# Designing a helical binder for a bacterial Ala-tRNA(Pro) hydrolase

This site on a bacterial Ala-tRNA(Pro) hydrolase mixes exposed aromatic rings and prolines with charged side chains and open backbone. A binder must cover the greasy parts without stranding the polar ones. Every structure and outcome here is computed, and none has been tested experimentally.

Target sequence: MLCDVSAMLAYLDELGIAARTQEHPPVFTVDEAALHTAHMAGGHTKNLFLEDKAGGFWLVTCLDRQVVKINGLSRLLNVPRFRFATPERLVEFLGVEPGSVSPLALVNDKDLRVKVVFDKKMLALAELNFHPLRNTATTTLATSDFLRFVAATGHDPMVVDLDLTLTS

Starting binder, two helices joined by a loop: MKEEIRKELERLRREALEEYQKYLQEYIDAYDDDPLTDEEAQELLDRAEMYGRVFQRLSEELRELR

Co-folded model of the target and the binder:
């Protein structure tokens, strides 16, 4: 059974992670999100769930307004060409649907099938914001605690400079 | 009445997923054939994410109907 919102928040609490969750109306665009969350500290992120041609699965996280070019990313990571993973694969590996993808869903990847990539700029911020598996709330936690969470799930993230995807 | 609402929500959910996948495919295809500017690339991903969020919200509404 895949971890739901309550189980994910309980997992953070079990790790001693001080996370703050704030309710808000559903948001659909980055500009709409900014209207409701502009006062919140920390970086806001986006997530790409990708499949390479060799059958590997990748979760790539960066700041929401950062540009990433997928063909540049495959060259940067020296992996076969990427495609976006299907919604069925999102549910299978991360227990989320399009629109609710976040690294907090890594708690669901018990078999460690997902490779994790974080952009270095987001990790330079003191706090980060993620949806807690639903679009009507935002969970804020310290970047150091976020990295503790990722390690606790068993994942070893690759930290890269995703601006390098822009140079081909 | 409830069944009619459920069927309409399912239709809208399916359409949102189709748009989501369409914009992701345009993003991938454009990089192969005709490189996007940074702004164009971001716009395609933003549109895809918007429809993904519509899909997620409609999924929640359908669960609430049951």
């Amino acid at each position: 059974m895949l971890c739901d919102v309550s189980a994910m928040l309980a997992y953070l609490d079990e790790l001693g992670i001080a996370a703050r969750t704030q309710e808000h109306p559903p948001v659909f665009t980055v500009d709409e999100a900014a209207l409701h969350t502009a006062h919140m500290a920390g970086g806001h992120t986006k997530n790409l769930f990708l499949e390479d041609k060799a059958g590997g699965f990748w979760l790539v996280t960066c700041l929401d307004r950062q540009v990433v070019k997928i063909n540049g990313l495959s060259r940067l990571l020296n992996v076969p060409r990427f495609r976006f993973a299907t919604p069925e694969r999102l549910v299978e590996f991360l227990g989320v649907e399009p629109g609710s993808v976040s690294p907090l869903a890594l708690v669901n990847d018990k078999d460690l099938r997902v490779k994790v990539v974080f952009d270095k700029k987001m990790l330079a911020l003191a706090e980060l914001n993620f949806h807690p598996l639903r679009n009507t709330a935002t969970t804020t936690l310290a970047t150091s605690d976020f990295l503790r969470f990722v390690a606790a799930t068993g994942h070893d993230p690759m930290v890269v400079d995703l601006d390098l995807t822009l140079t081909s | 009445m409830k069944e009619e609402i459920r069927k309409e929500l399912e239709r809208l959910r399916r359409e949102a997923l189709e748009e989501y996948q369409k914009y992701l495919q345009e993003y991938i295809d454009a990089y192969d054939d005709d490189p996007l500017t940074d702004e164009e690339a971001q716009e395609l991903l933003d549109r895809a994410e918007m429809y993904g969020r519509v899909f997620q919200r409609l999924s929640e509404e359908l669960r609430e109907l049951r």

Each step mutates the parent sequence, the best binder so far, and is compared with it. Residues belong to the binder unless marked as the target's.

## Step 1

Problem: What follows from glutamine 21 to threonine with aspartate 32 to leucine?

Solution: The design ranks far lower, with no reliable pose. Gln21 in helix 1 rests against target Pro87, and loop residue Asp32 pairs with target Arg81. Leucine cannot form that salt bridge, though either mutation could be responsible.

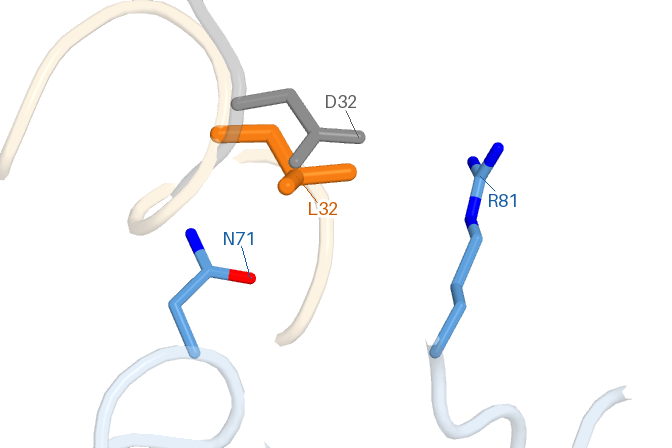
Aspartate 32 to leucine near target Asn71 and Arg81, with the old side chain gray, the new orange and target residues blue. Dashes in these pictures mark polar contacts in a single prediction; only those that persist from model to model count as bonds in the text.

## Step 2

Problem: How does aspartate 32 to asparagine fare with leucine 45 to alanine?

Solution: The predicted effect is strongly negative, and placement becomes uncertain. Asparagine lacks the charge that attracts target Arg81, while alanine shortens a helix 2 side chain touching target Phe84.

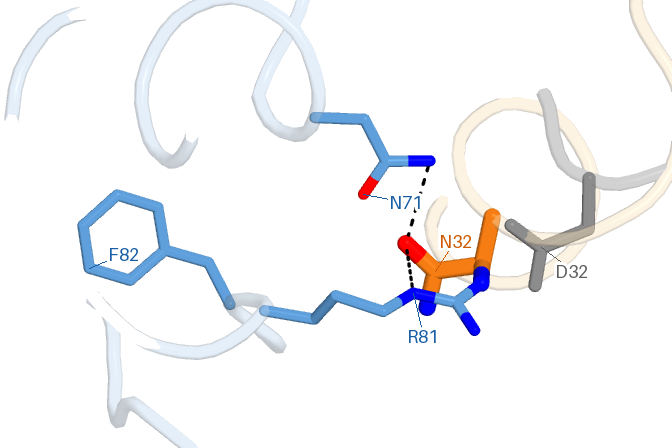
Aspartate 32 to asparagine near target Asn71, Arg81 and Phe82.

## Step 3

Problem: What does glutamine 56 to asparagine do?

Solution: The ranking holds level, so the parent stays. This helix 2 amide still touches target Gly99 and trades packing on target Ser100 for a hydrogen bond, apparently an even exchange.

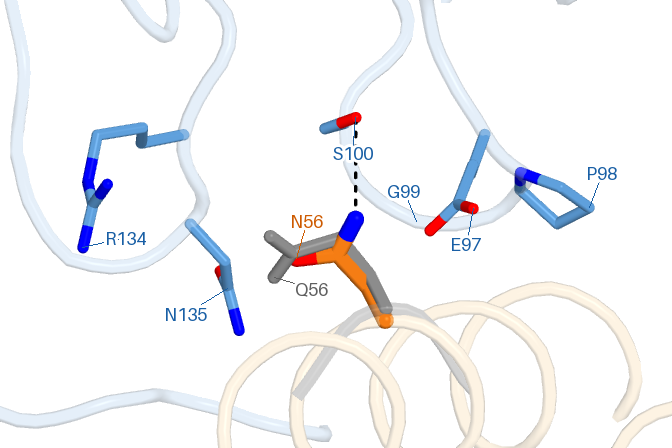
Glutamine 56 to asparagine near target Gly99 and Ser100.

## Step 4

Problem: What about glutamine 21 to tyrosine with aspartate 32 to glutamate?

Solution: The modelled interaction gets much weaker, leaving no dependable pose. Glutamate keeps the charge, so its extra length or the new ring's bulk beside target Pro87 may be at fault.

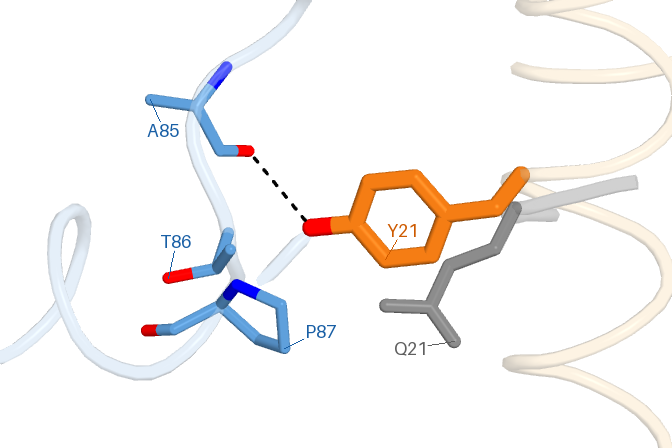
Glutamine 21 to tyrosine near target Ala85, Thr86 and Pro87.

## Step 5

Problem: How do glutamine 21 to tyrosine, leucine 24 to tyrosine, leucine 36 to glutamine and arginine 63 to histidine combine?

Solution: The variant ranks far lower and cannot be placed confidently. Two large rings replace residues facing target Pro87 and Phe84. Crowding is plausible, but no mutation is isolated.

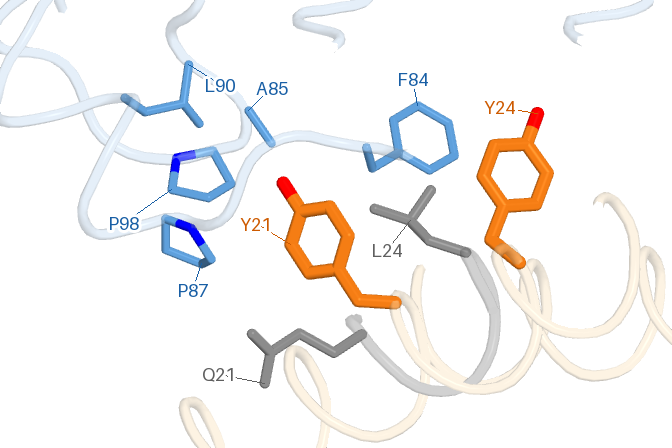
Glutamine 21 to tyrosine and leucine 24 to tyrosine near target Phe84 and Pro87.

## Step 6

Problem: What happens with isoleucine 28 to phenylalanine?

Solution: The predicted effect is sharply negative, with no trustworthy pose. Ile28 in helix 1 nestles against target Ile70 and Phe84. Both side chains are hydrophobic, so the ring's size or shape is the likely obstacle.

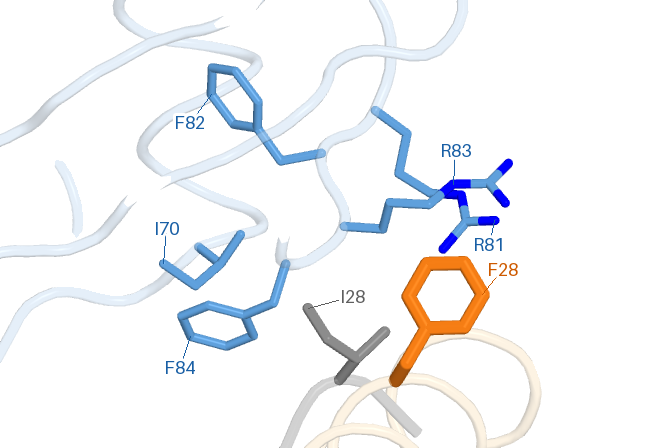
Isoleucine 28 to phenylalanine near target Ile70, Phe82 and Phe84.

## Step 7

Problem: What comes of leucine 17 to phenylalanine, leucine 24 to histidine, glutamine 42 to arginine and aspartate 46 to valine?

Solution: The design ranks much lower, its position unresolved. Gln42 hydrogen-bonds to target Lys46, which arginine might repel, and histidine brings polarity beside target Phe84. Neither explanation is tested separately.

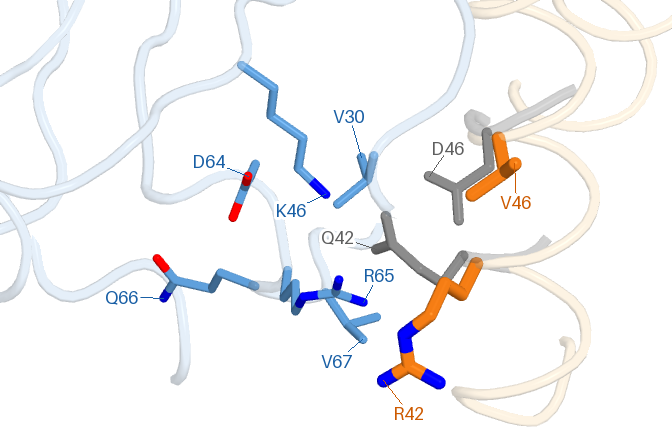
Glutamine 42 to arginine and aspartate 46 to valine, overlaid on the parent pose near target Val30, Lys46 and Asp64.

## Step 8

Problem: Consider tyrosine 31 to arginine, arginine 53 to phenylalanine, serine 59 to threonine and arginine 63 to histidine. What results?

Solution: The modelled interaction gets weaker. Phe53 spreads over target Pro26 and Phe28, but Arg31 abandons target Lys69 and Asn71, and position 59 loses its hydrogen bond to target Glu97. Salt bridges from Arg13 and Asp32 also vanish. These losses seem to outweigh the added packing.

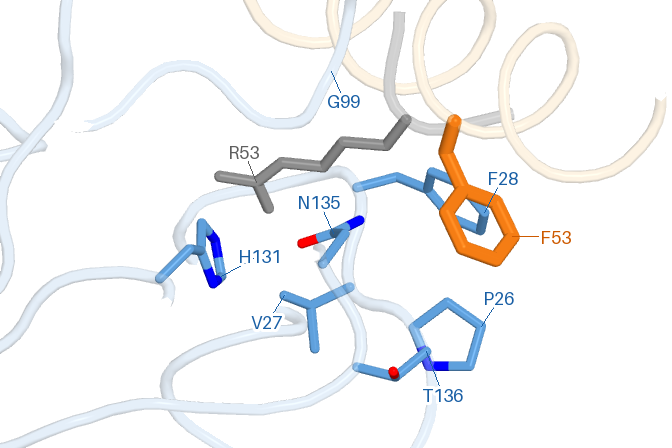
Arginine 53 to phenylalanine near target Pro26, Phe28, Asn135 and Thr136.

## Step 9

Problem: What does arginine 63 to asparagine change?

Solution: The predicted effect is neutral, and the parent stays. Late in helix 2, Arg63 only grazes target Glu97, so asparagine's lack of steady contact probably costs little.

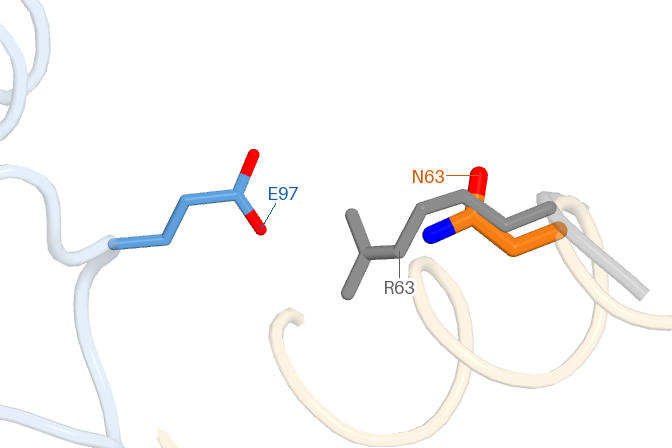
Arginine 63 to asparagine near target Glu97.

## Step 10

Problem: How does tyrosine 20 to phenylalanine fare?

Solution: It ranks lower, without a reliable pose. Tyr20 in helix 1 lies against target Pro98. Only its hydroxyl is removed, and the contacts do not explain why that matters.

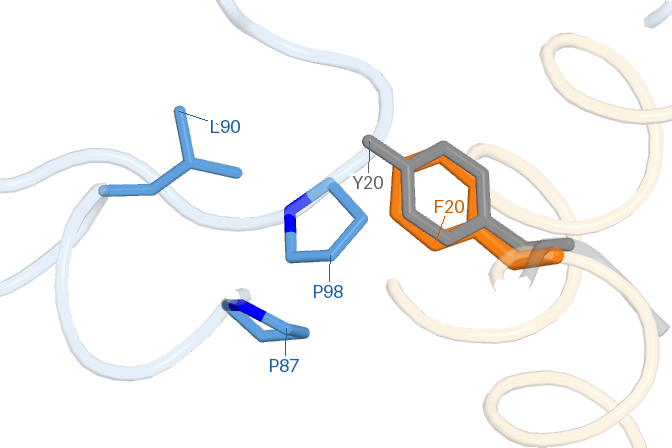
Tyrosine 20 to phenylalanine near target Pro87, Leu90 and Pro98.

## Step 11

Problem: What follows from tyrosine 31 to glutamate?

Solution: The modelled interaction gets stronger, making this the parent sequence. The loop residue still touches target Lys69 and Asn71, and now hydrogen-bonds to the backbone of target Ile70 and Asn71. A carboxylate accepts bonds from exposed backbone NH groups well, which probably explains the gain.

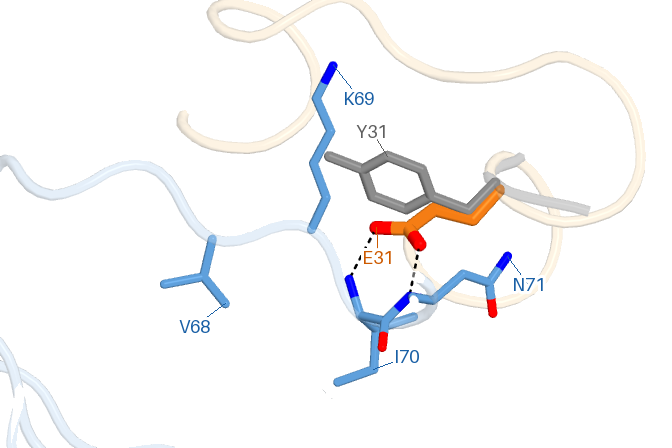
Tyrosine 31 to glutamate near target Lys69, Ile70 and Asn71.

## Step 12

Problem: What about isoleucine 28 to serine?

Solution: The ranking barely moves, and isoleucine stays. Serine merely brushes target Ile70, while Leu45 gains contact with target Phe84. Taken with step 6, this suggests position 28 tolerates shrinking better than enlarging.

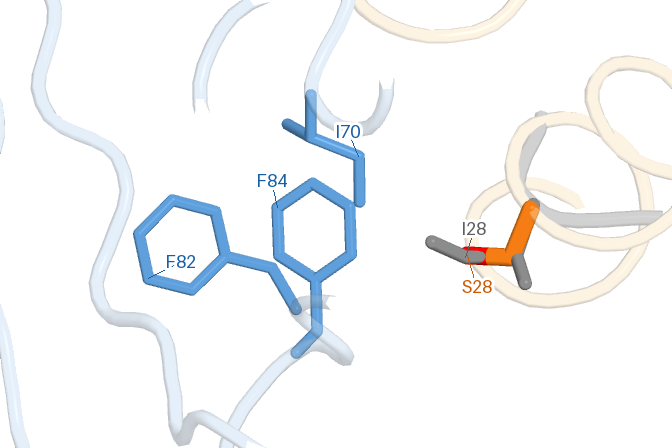
Isoleucine 28 to serine near target Ile70, Phe82 and Phe84.

## Step 13

Problem: How do tyrosine 27 to tryptophan, glutamate 31 to tryptophan, glutamine 42 to serine and arginine 53 to leucine combine?

Solution: The predicted effect is heavily negative, and no clear pose emerges. Bulky indoles replace two residues that hydrogen-bond to the target backbone around Ile70. That may hurt, but the other mutations could too.

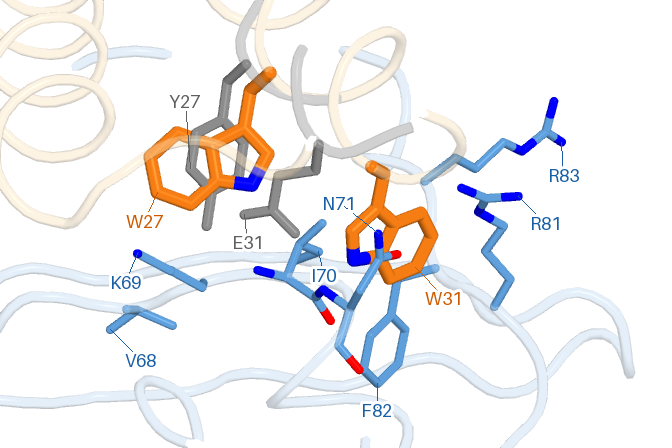
Glutamate 31 to tryptophan and tyrosine 27 to tryptophan, overlaid on the parent pose near target Val68, Ile70 and Asn71.

## Step 14

Problem: What comes of leucine 24 to phenylalanine with phenylalanine 55 to tyrosine?

Solution: The pair ranks higher and is carried forward. Leu24 touches only target Phe84, whereas Phe24 also reaches target Leu48 and Leu50. Tyr55 keeps the contacts with target Glu97 and Pro98, while Tyr20 and Gln21 gain target Phe84. Fuller hydrophobic coverage may offset a backbone bond lost by Tyr27, though credit belongs to the pair.

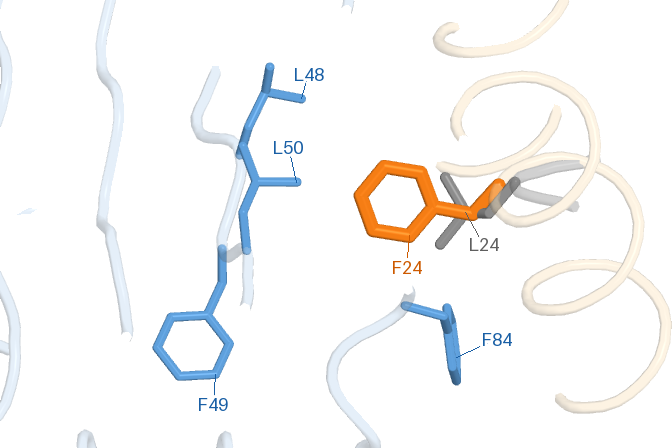
Leucine 24 to phenylalanine near target Leu48, Leu50 and Phe84.

## Step 15

Problem: What do glutamine 21 to arginine, tyrosine 27 to phenylalanine, methionine 50 to glutamate and arginine 53 to glutamate produce?

Solution: The modelled interaction gets far weaker, with placement in doubt. Met50 and Arg53 cover target Phe28 from helix 2. Carboxylates suit an aromatic face poorly, one possible cause among several.

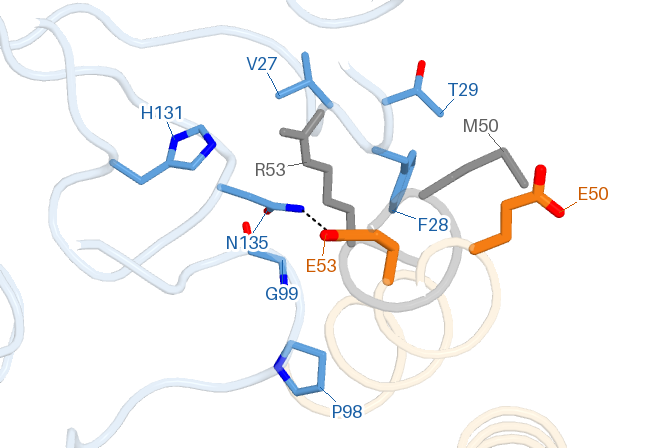
Arginine 53 to glutamate and methionine 50 to glutamate near target Phe28, Thr29 and Gly99.

## Step 16

Problem: How do leucine 17 to aspartate, alanine 30 to glutamate, leucine 36 to threonine and glycine 52 to alanine fare?

Solution: They rank far lower, yielding no credible pose. Aspartate puts charge where Leu17 meets target Pro87, and Ala52 may crowd target Pro98 and Gly99. The loop mutations might also disturb backbone bonds.

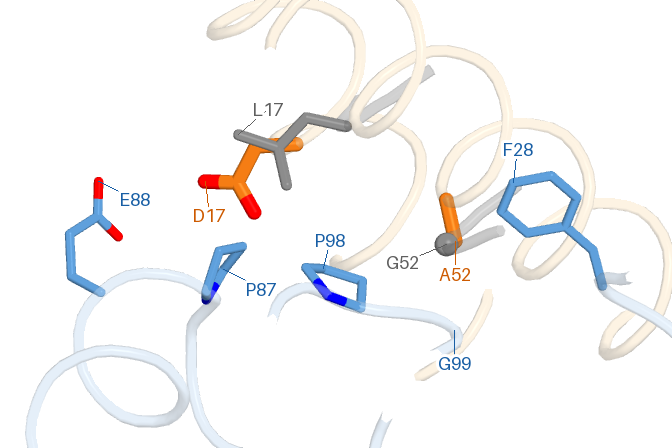
Leucine 17 to aspartate and glycine 52 to alanine near target Pro87, Pro98 and Gly99.

## Step 17

Problem: What does tyrosine 20 to phenylalanine do in the current parent?

Solution: The predicted effect is strongly negative. The ring still meets target Phe84 and Pro98, yet Ile28 loses target Phe82 and Ala30 loses backbone bonds to target Asn71 and Arg81. The hydroxyl may help position the binder, though how is unclear.

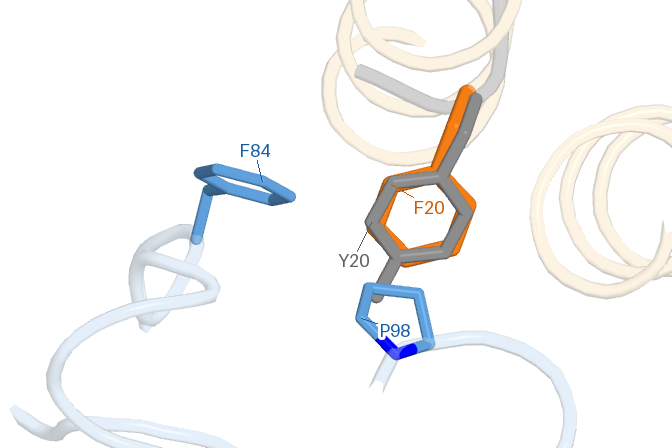
Tyrosine 20 to phenylalanine near target Phe84 and Pro98.

## Step 18

Problem: What follows from tyrosine 27 to methionine, glutamate 49 to leucine, glutamine 56 to asparagine and arginine 57 to histidine?

Solution: The modelled interaction gets stronger, and all four are kept. Glu49 hardly engages the target, whereas Leu49 packs against target Lys46 and Leu48. Met27 stays on target Ile70, and its backbone bonds to target Asn71. Asn56 hydrogen-bonds to target Ser100 and the target Pro98 backbone, while His57 retains target Phe28. The added packing plausibly helps, but no mutation is isolated, and Asn56 alone is neutral in step 3.

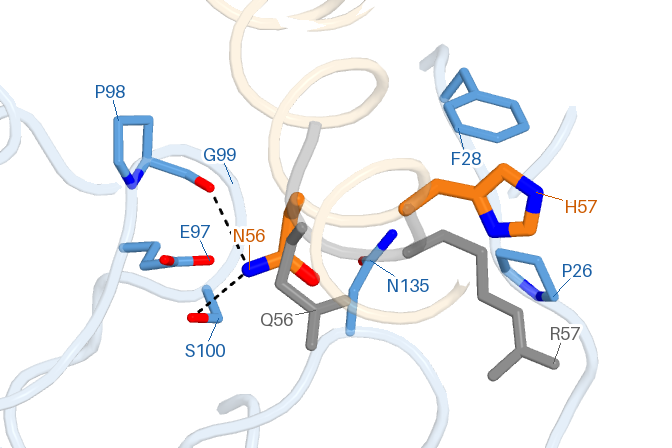
Glutamine 56 to asparagine and arginine 57 to histidine near target Phe28, Pro98 and Ser100.

## What this target wants

The best design combines steps 11, 14 and 18. It ranks far above the start, with a confidently predicted interface.

Final sequence: MKEEIRKELERLRREALEEYQKYFQEMIDAEDDDPLTDEEAQELLDRALMYGRVYNHLSEELRELR

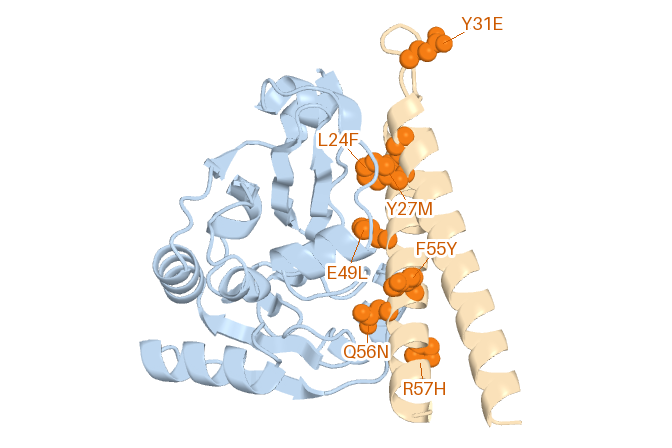
The final complex, with the target pale blue, the binder pale orange and side chains that differ from the start as orange spheres.

The predictions favor hydrophobic coverage around target Phe84, supplied by Leu17, Tyr20 and Phe24, with Met27 and Ile28 on target Ile70. Leu45 and Leu49 cover target Leu48, and Met50, Arg53, Val54 and His57 surround target Phe28.

Polar partners complete the modelled interface. Asp32 pairs with target Arg75 and Arg81, and Asp38 with target Lys69. Asn56 bonds to target Ser100, and Ser59 to target Glu97. Glutamate is favored at 31, although its early contacts do not persist in the final model.

The clearest things to avoid are phenylalanine at 20 or 28. Replacing Asp32 or Gln21, or placing acids against target Phe28 or Pro87, also looks unfavorable, though that evidence comes only from combined mutations.